# Substitutions in a minibinder against ribosomal protein uL18

The target is large ribosomal subunit protein uL18 from Dictyoglomus turgidum.

Target sequence: MIIKRSRKELRRIRHLRIRKKITGTPERPRLAVYKSLRYIYAQIIDDTKGHTLVAASSLEKELRSQLKSTKNIEAAKLVGEVIAKRALEKGIKRVVFDRGGFLYHGKVKALADSARAAGLEF

Starting binder: GKIKAFLLSIKDRILELYKETGGKFNDTMFKVGDLIMRKYKEDKDKFGLSERDMEIIMDRFMEEMYDLKENDLFNEGNFKINLAKMINQ

The two are predicted to dock like this:
Amino acid sequence: MIIKRSRKELRRIRHLRIRKKITGTPERPRLAVYKSLRYIYAQIIDDTKGHTLVAASSLEKELRSQLKSTKNIEAAKLVGEVIAKRALEKGIKRVVFDRGGFLYHGKVKALADSARAAGLEF
Amino acid sequence: GKIKAFLLSIKDRILELYKETGGKFNDTMFKVGDLIMRKYKEDKDKFGLSERDMEIIMDRFMEEMYDLKENDLFNEGNFKINLAKMINQ
């Protein structure tokens, strides 16, 4: 027998845990940005299926050949431009931006600004 | 080392994720990347891992797998080989 101390309490706990959680849907998938030691990459994700719709990284040969550094502001701008163009080619126009716990400045901002300039809405 | 011990602790789950995605590159990169980040947050103190160590792990993972993709070699056999390579770095 399960003690029901907690339906009311579970509801309250869920309400306390309703924080802004960035979740992508097919209509508005999630643009996730990740930085590593040497690379910048972005994915556009349908979180309802756990499926990546588009991706771009400064590690790709096509992008890396255009860059002197794969981790600077220039690389972030290129990744943002490329992810936006790939998204638009697949009919993805609107996203929800997930900065992954990074502050919205520097490389993260450069990527986002570049993606917007290329036509992605968020 | 500490990075090798950490990666060995999740190796089997990584192989399971490859199969669960049907070997699709972008889905595999997403799911395995998420696993690494989650397990790092859970186990970093156990393995003595810094944020820089996690960044190194992600670099190794991305490098080894993009090498396969760009050469049209991303398949189960090569995934296993390159996974072992990143673990033993």
């Amino acid at each position: 027998m399960i003690i029901k101390r907690s339906r009311k309490e579970l509801r309250r706990i869920r309400h306390l845990r309703i924080r802004k959680k960035i979740t992508g849907t097919p209509e508005r998938p999630r643009l996730a940005v990740y930085k590593s030691l040497r690379y910048i990459y972005a994915q556009i994700i349908d979180d309802t299926k756990g499926h990546t719709l588009v991706a771009a990284s400064s590690l790709e040969k096509e992008l890396r050949s255009q860059l002197k550094s794969t981790k600077n502001i220039e690389a972030a701008k290129l990744v943002g431009e490329v992810i936006a163009k790939r998204a638009l080619e697949k009919g993805i126009k609107r996203v929800v931006f997930d900065r992954g716990g990074f502050l919205y400045h520097g490389k993260v901002k450069a990527l986002a600004d570049s993606a917007r300039a290329a036509g992605l809405e968020f | 080392g500490k990075i090798k011990a950490f990666l060995l602790s999740i190796k089997d789950r990584i192989l399971e994720l490859y199969k669960e995605t049907g070997g699709k590159f972008n889905d595999t990169m997403f799911k395995v990347g998420d696993l690494i980040m989650r397990k790092y947050k859970e186990d970093k103190d156990k393995f003595g891992l810094s944020e820089r160590d996690m960044e190194i792990i992600m670099d190794r993972f991305m490098e080894e797998m993009y090498d396969l993709k760009e050469n049209d070699l991303f398949n189960e056999g090569n995934f296993k080989i390159n996974l072992a390579k990143m673990i033993n770095q």

All structures and effects described here are computed predictions, and none has been confirmed by experiment.

## Round 1: Lys31Tyr

Lys31, in the binder's second helix, rests against target Gly50. Tyrosine here makes no appreciable difference in silico, so the starting design remains the parent sequence. It reaches target Leu16 and hydrogen bonds to the Gly50 backbone, but these additions apparently count for little.

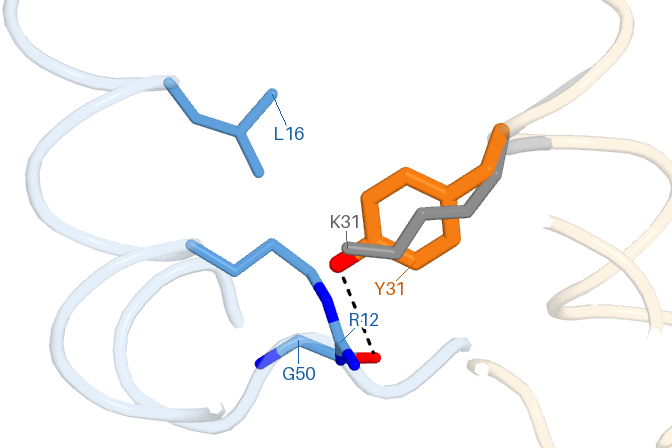
Lys31Tyr near target Arg12, Leu16 and Gly50, with the old binder overlaid on the new pose, the old side chain gray, the new one orange and target residues blue. Here and below, any dashes link polar atoms that lie close in one sampled model; the text counts only contacts that most of the models share.

## Round 2: Gly33Met

Binder Gly33, in the same helix, has no persistent contact with the target. Methionine is a predicted gain and joins the parent sequence. It lies against Tyr34 and Tyr41 on the target's strands, probably filling vacant space with a flexible, nonpolar chain suited to aromatic rings. Methionine also favors a helix more than glycine does.

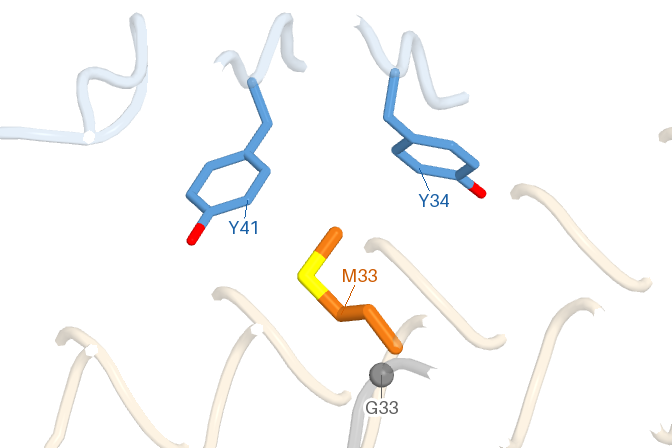
Gly33Met with target Tyr34 and Tyr41.

## Round 3: Asp59Gln

Asp59, in the binder's third helix, engages a target loop. It hydrogen bonds to Ser36 and the backbone of Leu37 and Arg38, forms a salt bridge with Arg38, and touches Tyr39. Glutamine ranks far worse and is discarded. The binder has no reliably predicted placement, suggesting that a longer, neutral side chain cannot maintain this network.

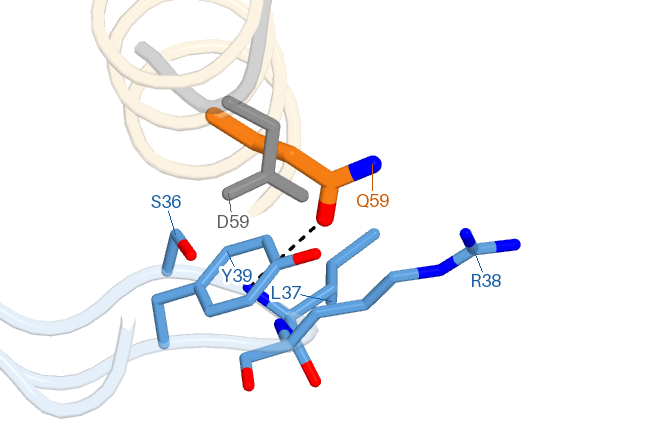
Asp59Gln with target Ser36, Leu37, Arg38 and Tyr39.

## Round 4: Glu55Met

Binder Glu55, a turn earlier, lies against target Ser36 and Leu37. Methionine is expected to help and is carried forward. It touches the same residues, while binder Glu70 picks up target Glu60. A nonpolar chain may sit comfortably beside Leu37 in this design, although the contacts offer no clear explanation.

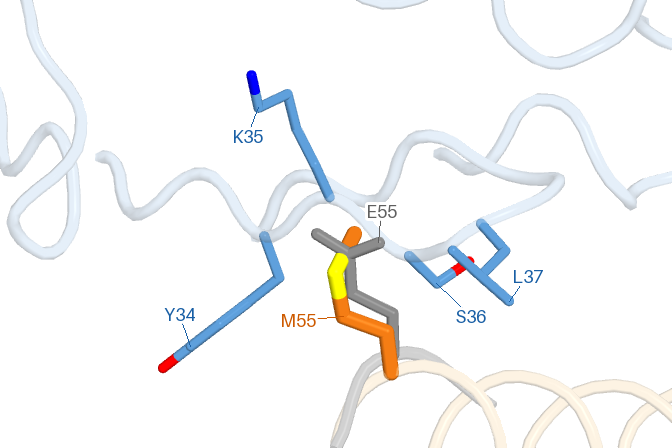
Glu55Met with target Tyr34, Lys35, Ser36 and Leu37.

## Round 5: Asp59Asn

Asparagine replaces binder Asp59, which holds the target loop from Ser36 to Tyr39. The variant underperforms in silico and is set aside. Asn59 keeps the hydrogen bonds to Ser36 and the Arg38 backbone, but loses the Leu37 backbone bond and the salt bridge. Because the shapes are so similar, the missing charge is the likely cost.

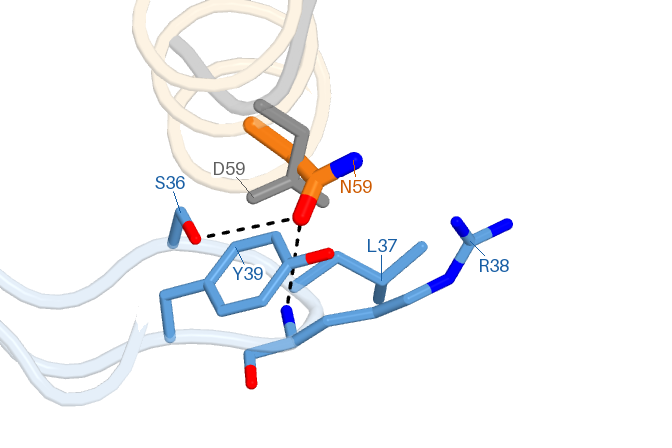
Asp59Asn with target Ser36, Leu37, Arg38 and Tyr39.

## Round 6: Glu63Pro

Binder Glu63, in the third helix, pairs with target Arg38 and hydrogen bonds to Tyr39. With proline the design ranks about the same, and the parent sequence stands. Pro63 gives up both interactions and nestles against target Tyr39 and Leu59. Either those polar contacts are dispensable, or nonpolar contact offsets their loss and any helix strain.

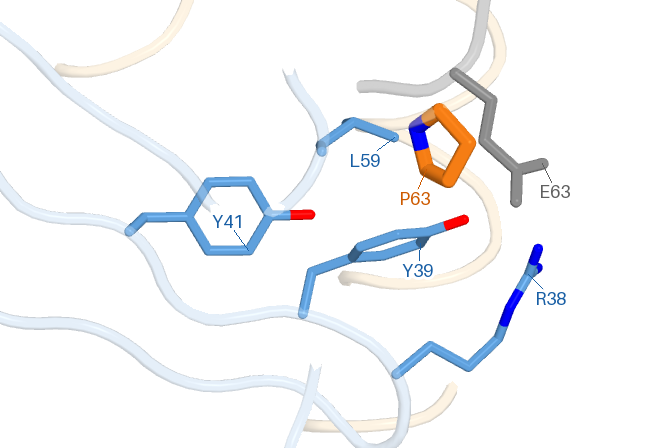
Glu63Pro with target Arg38, Tyr39, Tyr41 and Leu59.

## Round 7: Asp59Met

Here methionine takes the place of binder Asp59, the partner of target Ser36 and Arg38. The result is a large predicted loss, and aspartate stays. No dependable binding arrangement emerges, plausibly because methionine cannot satisfy the loop's hydrogen bond donors.

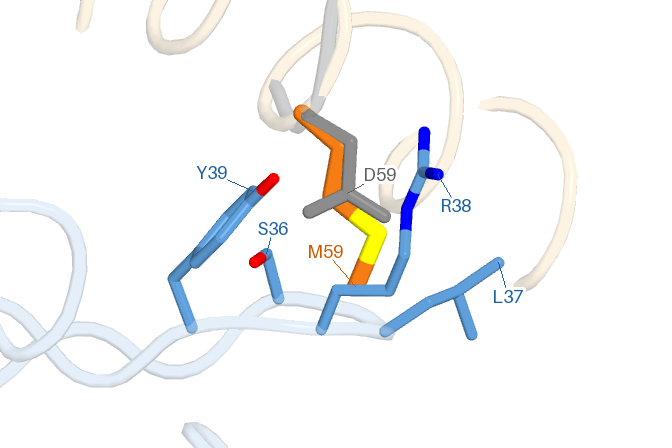
Asp59Met overlaid on the earlier design's pose, with target Ser36, Leu37, Arg38 and Tyr39.

## Round 8: Asp59Ala

Alanine removes the carboxylate through which binder Asp59 grips the same target loop. This is expected to hurt badly and is not kept. The binder's position is again uncertain. Since alanine adds no bulk, crowding alone is unlikely to explain the losses here.

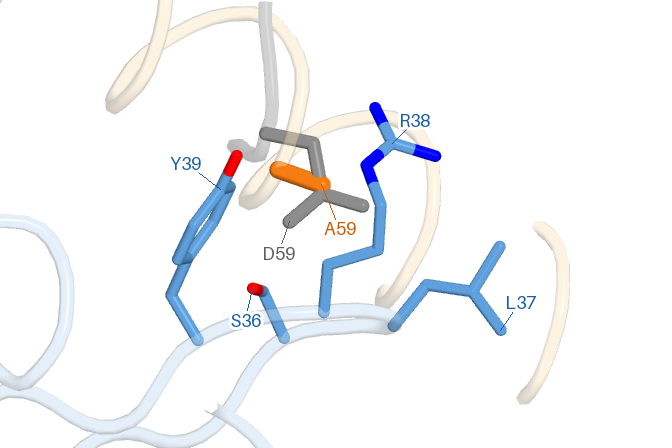
Asp59Ala with target Ser36, Leu37, Arg38 and Tyr39.

## Round 9: Tyr66Gln

Tyr66, further along the binder's third helix, touches target Tyr41, Leu59 and Glu60. Glutamine outperforms it in silico and enters the parent sequence. Gln66 retains Leu59 and Glu60 but leaves Tyr41, which now hydrogen bonds to binder Asp59. Removing the bulky ring may let the helix settle differently.

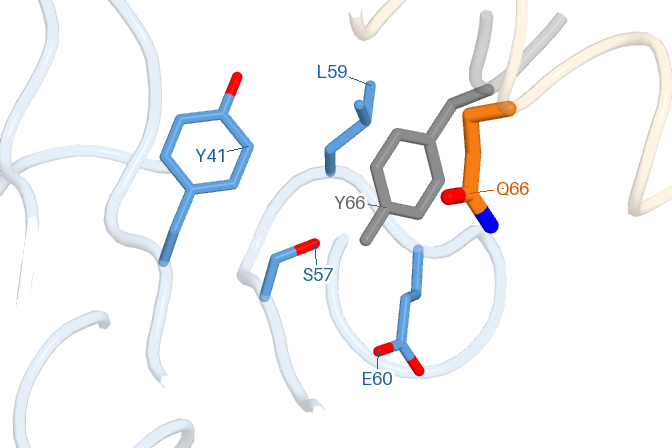
Tyr66Gln with target Tyr41, Ser57, Leu59 and Glu60.

## Round 10: Asp59Ser

Binder Asp59, now bonded to target Tyr41 as well as Ser36 and the loop backbone, becomes serine. The variant ranks much worse and is dropped. Ser59 preserves the loop hydrogen bonds, but loses Tyr41 and Tyr39, and the binder shifts. Those bonds alone seem insufficient without aspartate's reach and charge.

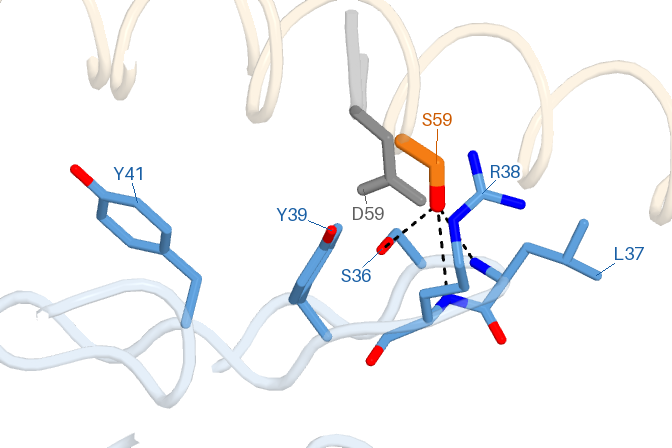
Asp59Ser with target Ser36, Leu37, Arg38, Tyr39 and Tyr41.

## Round 11: Glu70Leu

Glu70, late in the binder's third helix, hydrogen bonds to the backbone of target Lys61 and forms a salt bridge with Arg64. Leucine brings a large predicted loss, leaving the parent sequence unchanged. It finds no lasting contact, presumably because this basic patch offers little to a hydrocarbon side chain.

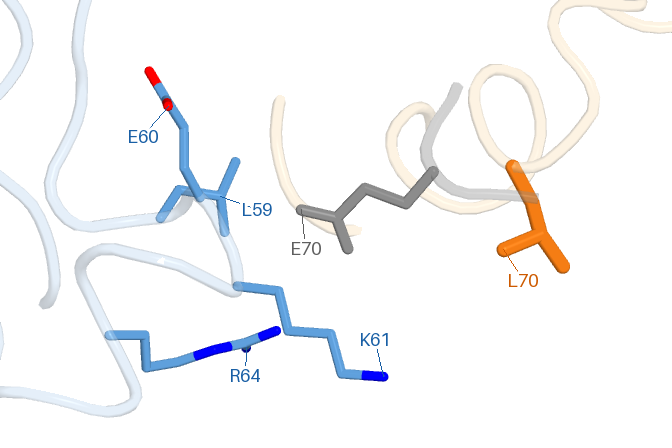
Glu70Leu with target Leu59, Glu60, Lys61 and Arg64.

## Round 12: Met55Leu

Binder Met55 leans on target Ser36 and Leu37. Leucine underperforms by a wide margin in silico and is rejected. It touches the same residues, but the bond between binder Asp59 and target Tyr41 disappears, as does binder Met58's contact with target Tyr34. Its branched shape may disturb the neighbors, so hydrophobicity alone seems inadequate.

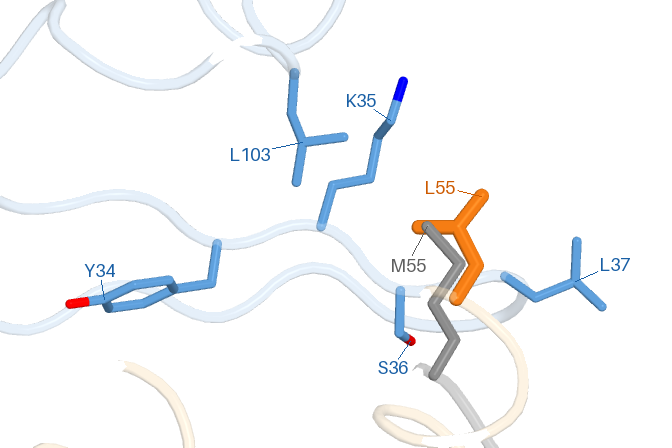
Met55Leu with target Tyr34, Lys35, Ser36, Leu37 and Leu103.

## Round 13: Arg52Met/Glu70Gln

In the binder's third helix, Arg52 touches target Leu37, while Glu70 engages target Lys61 and Arg64. Together the substitutions rank far worse, and neither is kept. The complex has no well-defined predicted arrangement. Losing the acid at position 70 would fit the leucine result, but the two effects cannot be separated.

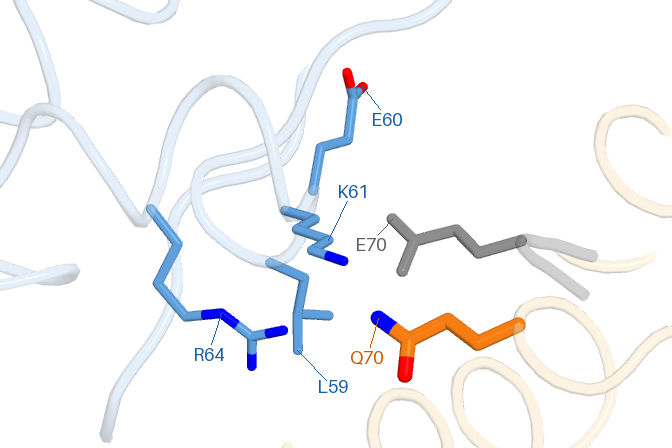
Glu70Gln with target Leu59, Glu60, Lys61 and Arg64.

## Round 14: Met58Lys

Binder Met58, also in the third helix, sits against target Tyr34. Lysine is expected to hurt considerably, so methionine stays. Lys58 still touches Tyr34 and even hydrogen bonds to it, but that probably fails to repay the cost of partly burying a charge against a basic target.

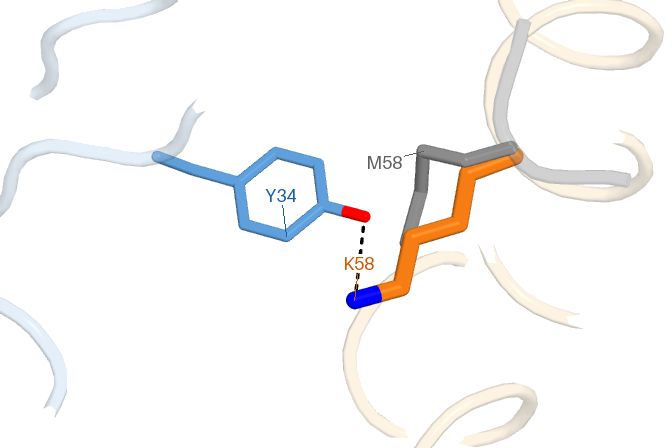
Met58Lys with target Tyr34.

## Round 15: Asp27Glu

Asp27, in the binder's second helix, touches target His51 and hydrogen bonds to the Thr52 backbone. A large predicted loss follows, and aspartate is retained. Glu27 still meets His51 but misses the backbone bond. With the charge unchanged, the extra methylene probably carries the carboxylate out of position.

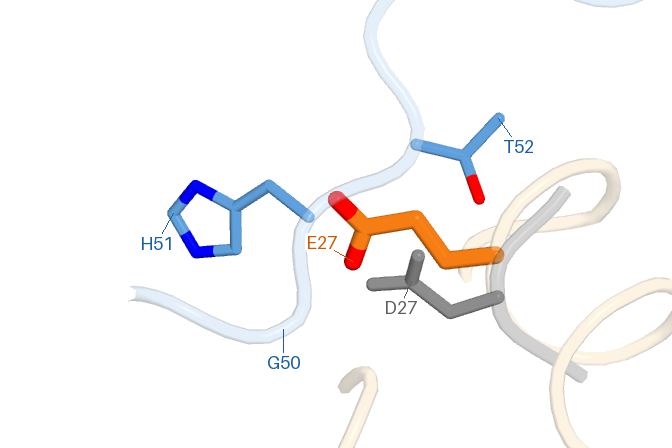
Asp27Glu with target Gly50, His51 and Thr52.

## Round 16: Met55Glu/Glu63Val

Binder Met55 contacts target Ser36 and Leu37, while binder Glu63 bonds to target Arg38 and Tyr39. The pair ranks better and becomes the parent sequence. The restored Glu55 forms a salt bridge with target Lys35 and a backbone-to-backbone hydrogen bond with Leu37, and Val63 lies against Tyr39. Binder Asn26 and Asp27 also gain hydrogen bonds to the target's strands.

Neither substitution can be credited alone. Methionine outperformed glutamate in round 4, so the preference at position 55 may depend on its neighbors, or valine may outweigh a cost there.

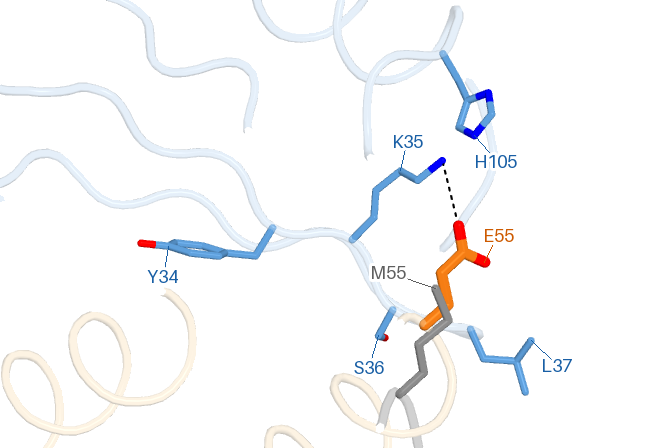
Met55Glu with target Tyr34, Lys35, Ser36, Leu37 and His105.

## The resulting design

The best design is the round 16 variant, which differs from the start by Gly33Met/Glu63Val/Tyr66Gln. It ranks far better than the starting binder, and its interface is predicted with confidence.

Final binder: GKIKAFLLSIKDRILELYKETGGKFNDTMFKVMDLIMRKYKEDKDKFGLSERDMEIIMDRFMVEMQDLKENDLFNEGNFKINLAKMINQ

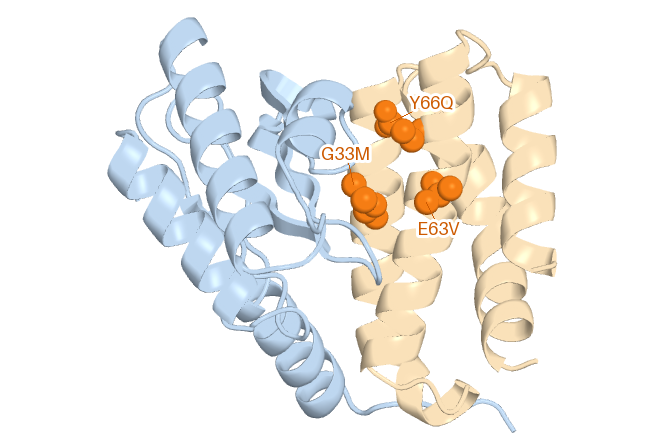
The final complex, with the target pale blue, the binder pale orange and side chains that differ from the start as orange spheres.

## What the target wants

The predictions favor precisely placed acids on the binder. Asp59 meets the target loop around Ser36 and Arg38, and every replacement tried ranks worse, asparagine least so. Asp27 appears to need its short reach to the target's Thr52 backbone, and Glu70 suits target Lys61 and Arg64.

Between these anchors, the models favor nonpolar binder side chains: Met33 against target Tyr34 and Tyr41, and methionine over lysine at position 58. Binder Phe30 and Met62 also cover the target's strands, though neither was varied.

Binder position 66 does better with glutamine than tyrosine. Position 55 accommodates unbranched methionine or glutamate, and position 63 can trade its salt bridge for compact nonpolar contact with target Tyr39.

The predictions argue against neutralizing the anchoring acids, lengthening Asp27, or placing leucine at 55 or lysine at 58. They also show that a new hydrogen bond, as at binder positions 31 and 58, need not improve a design.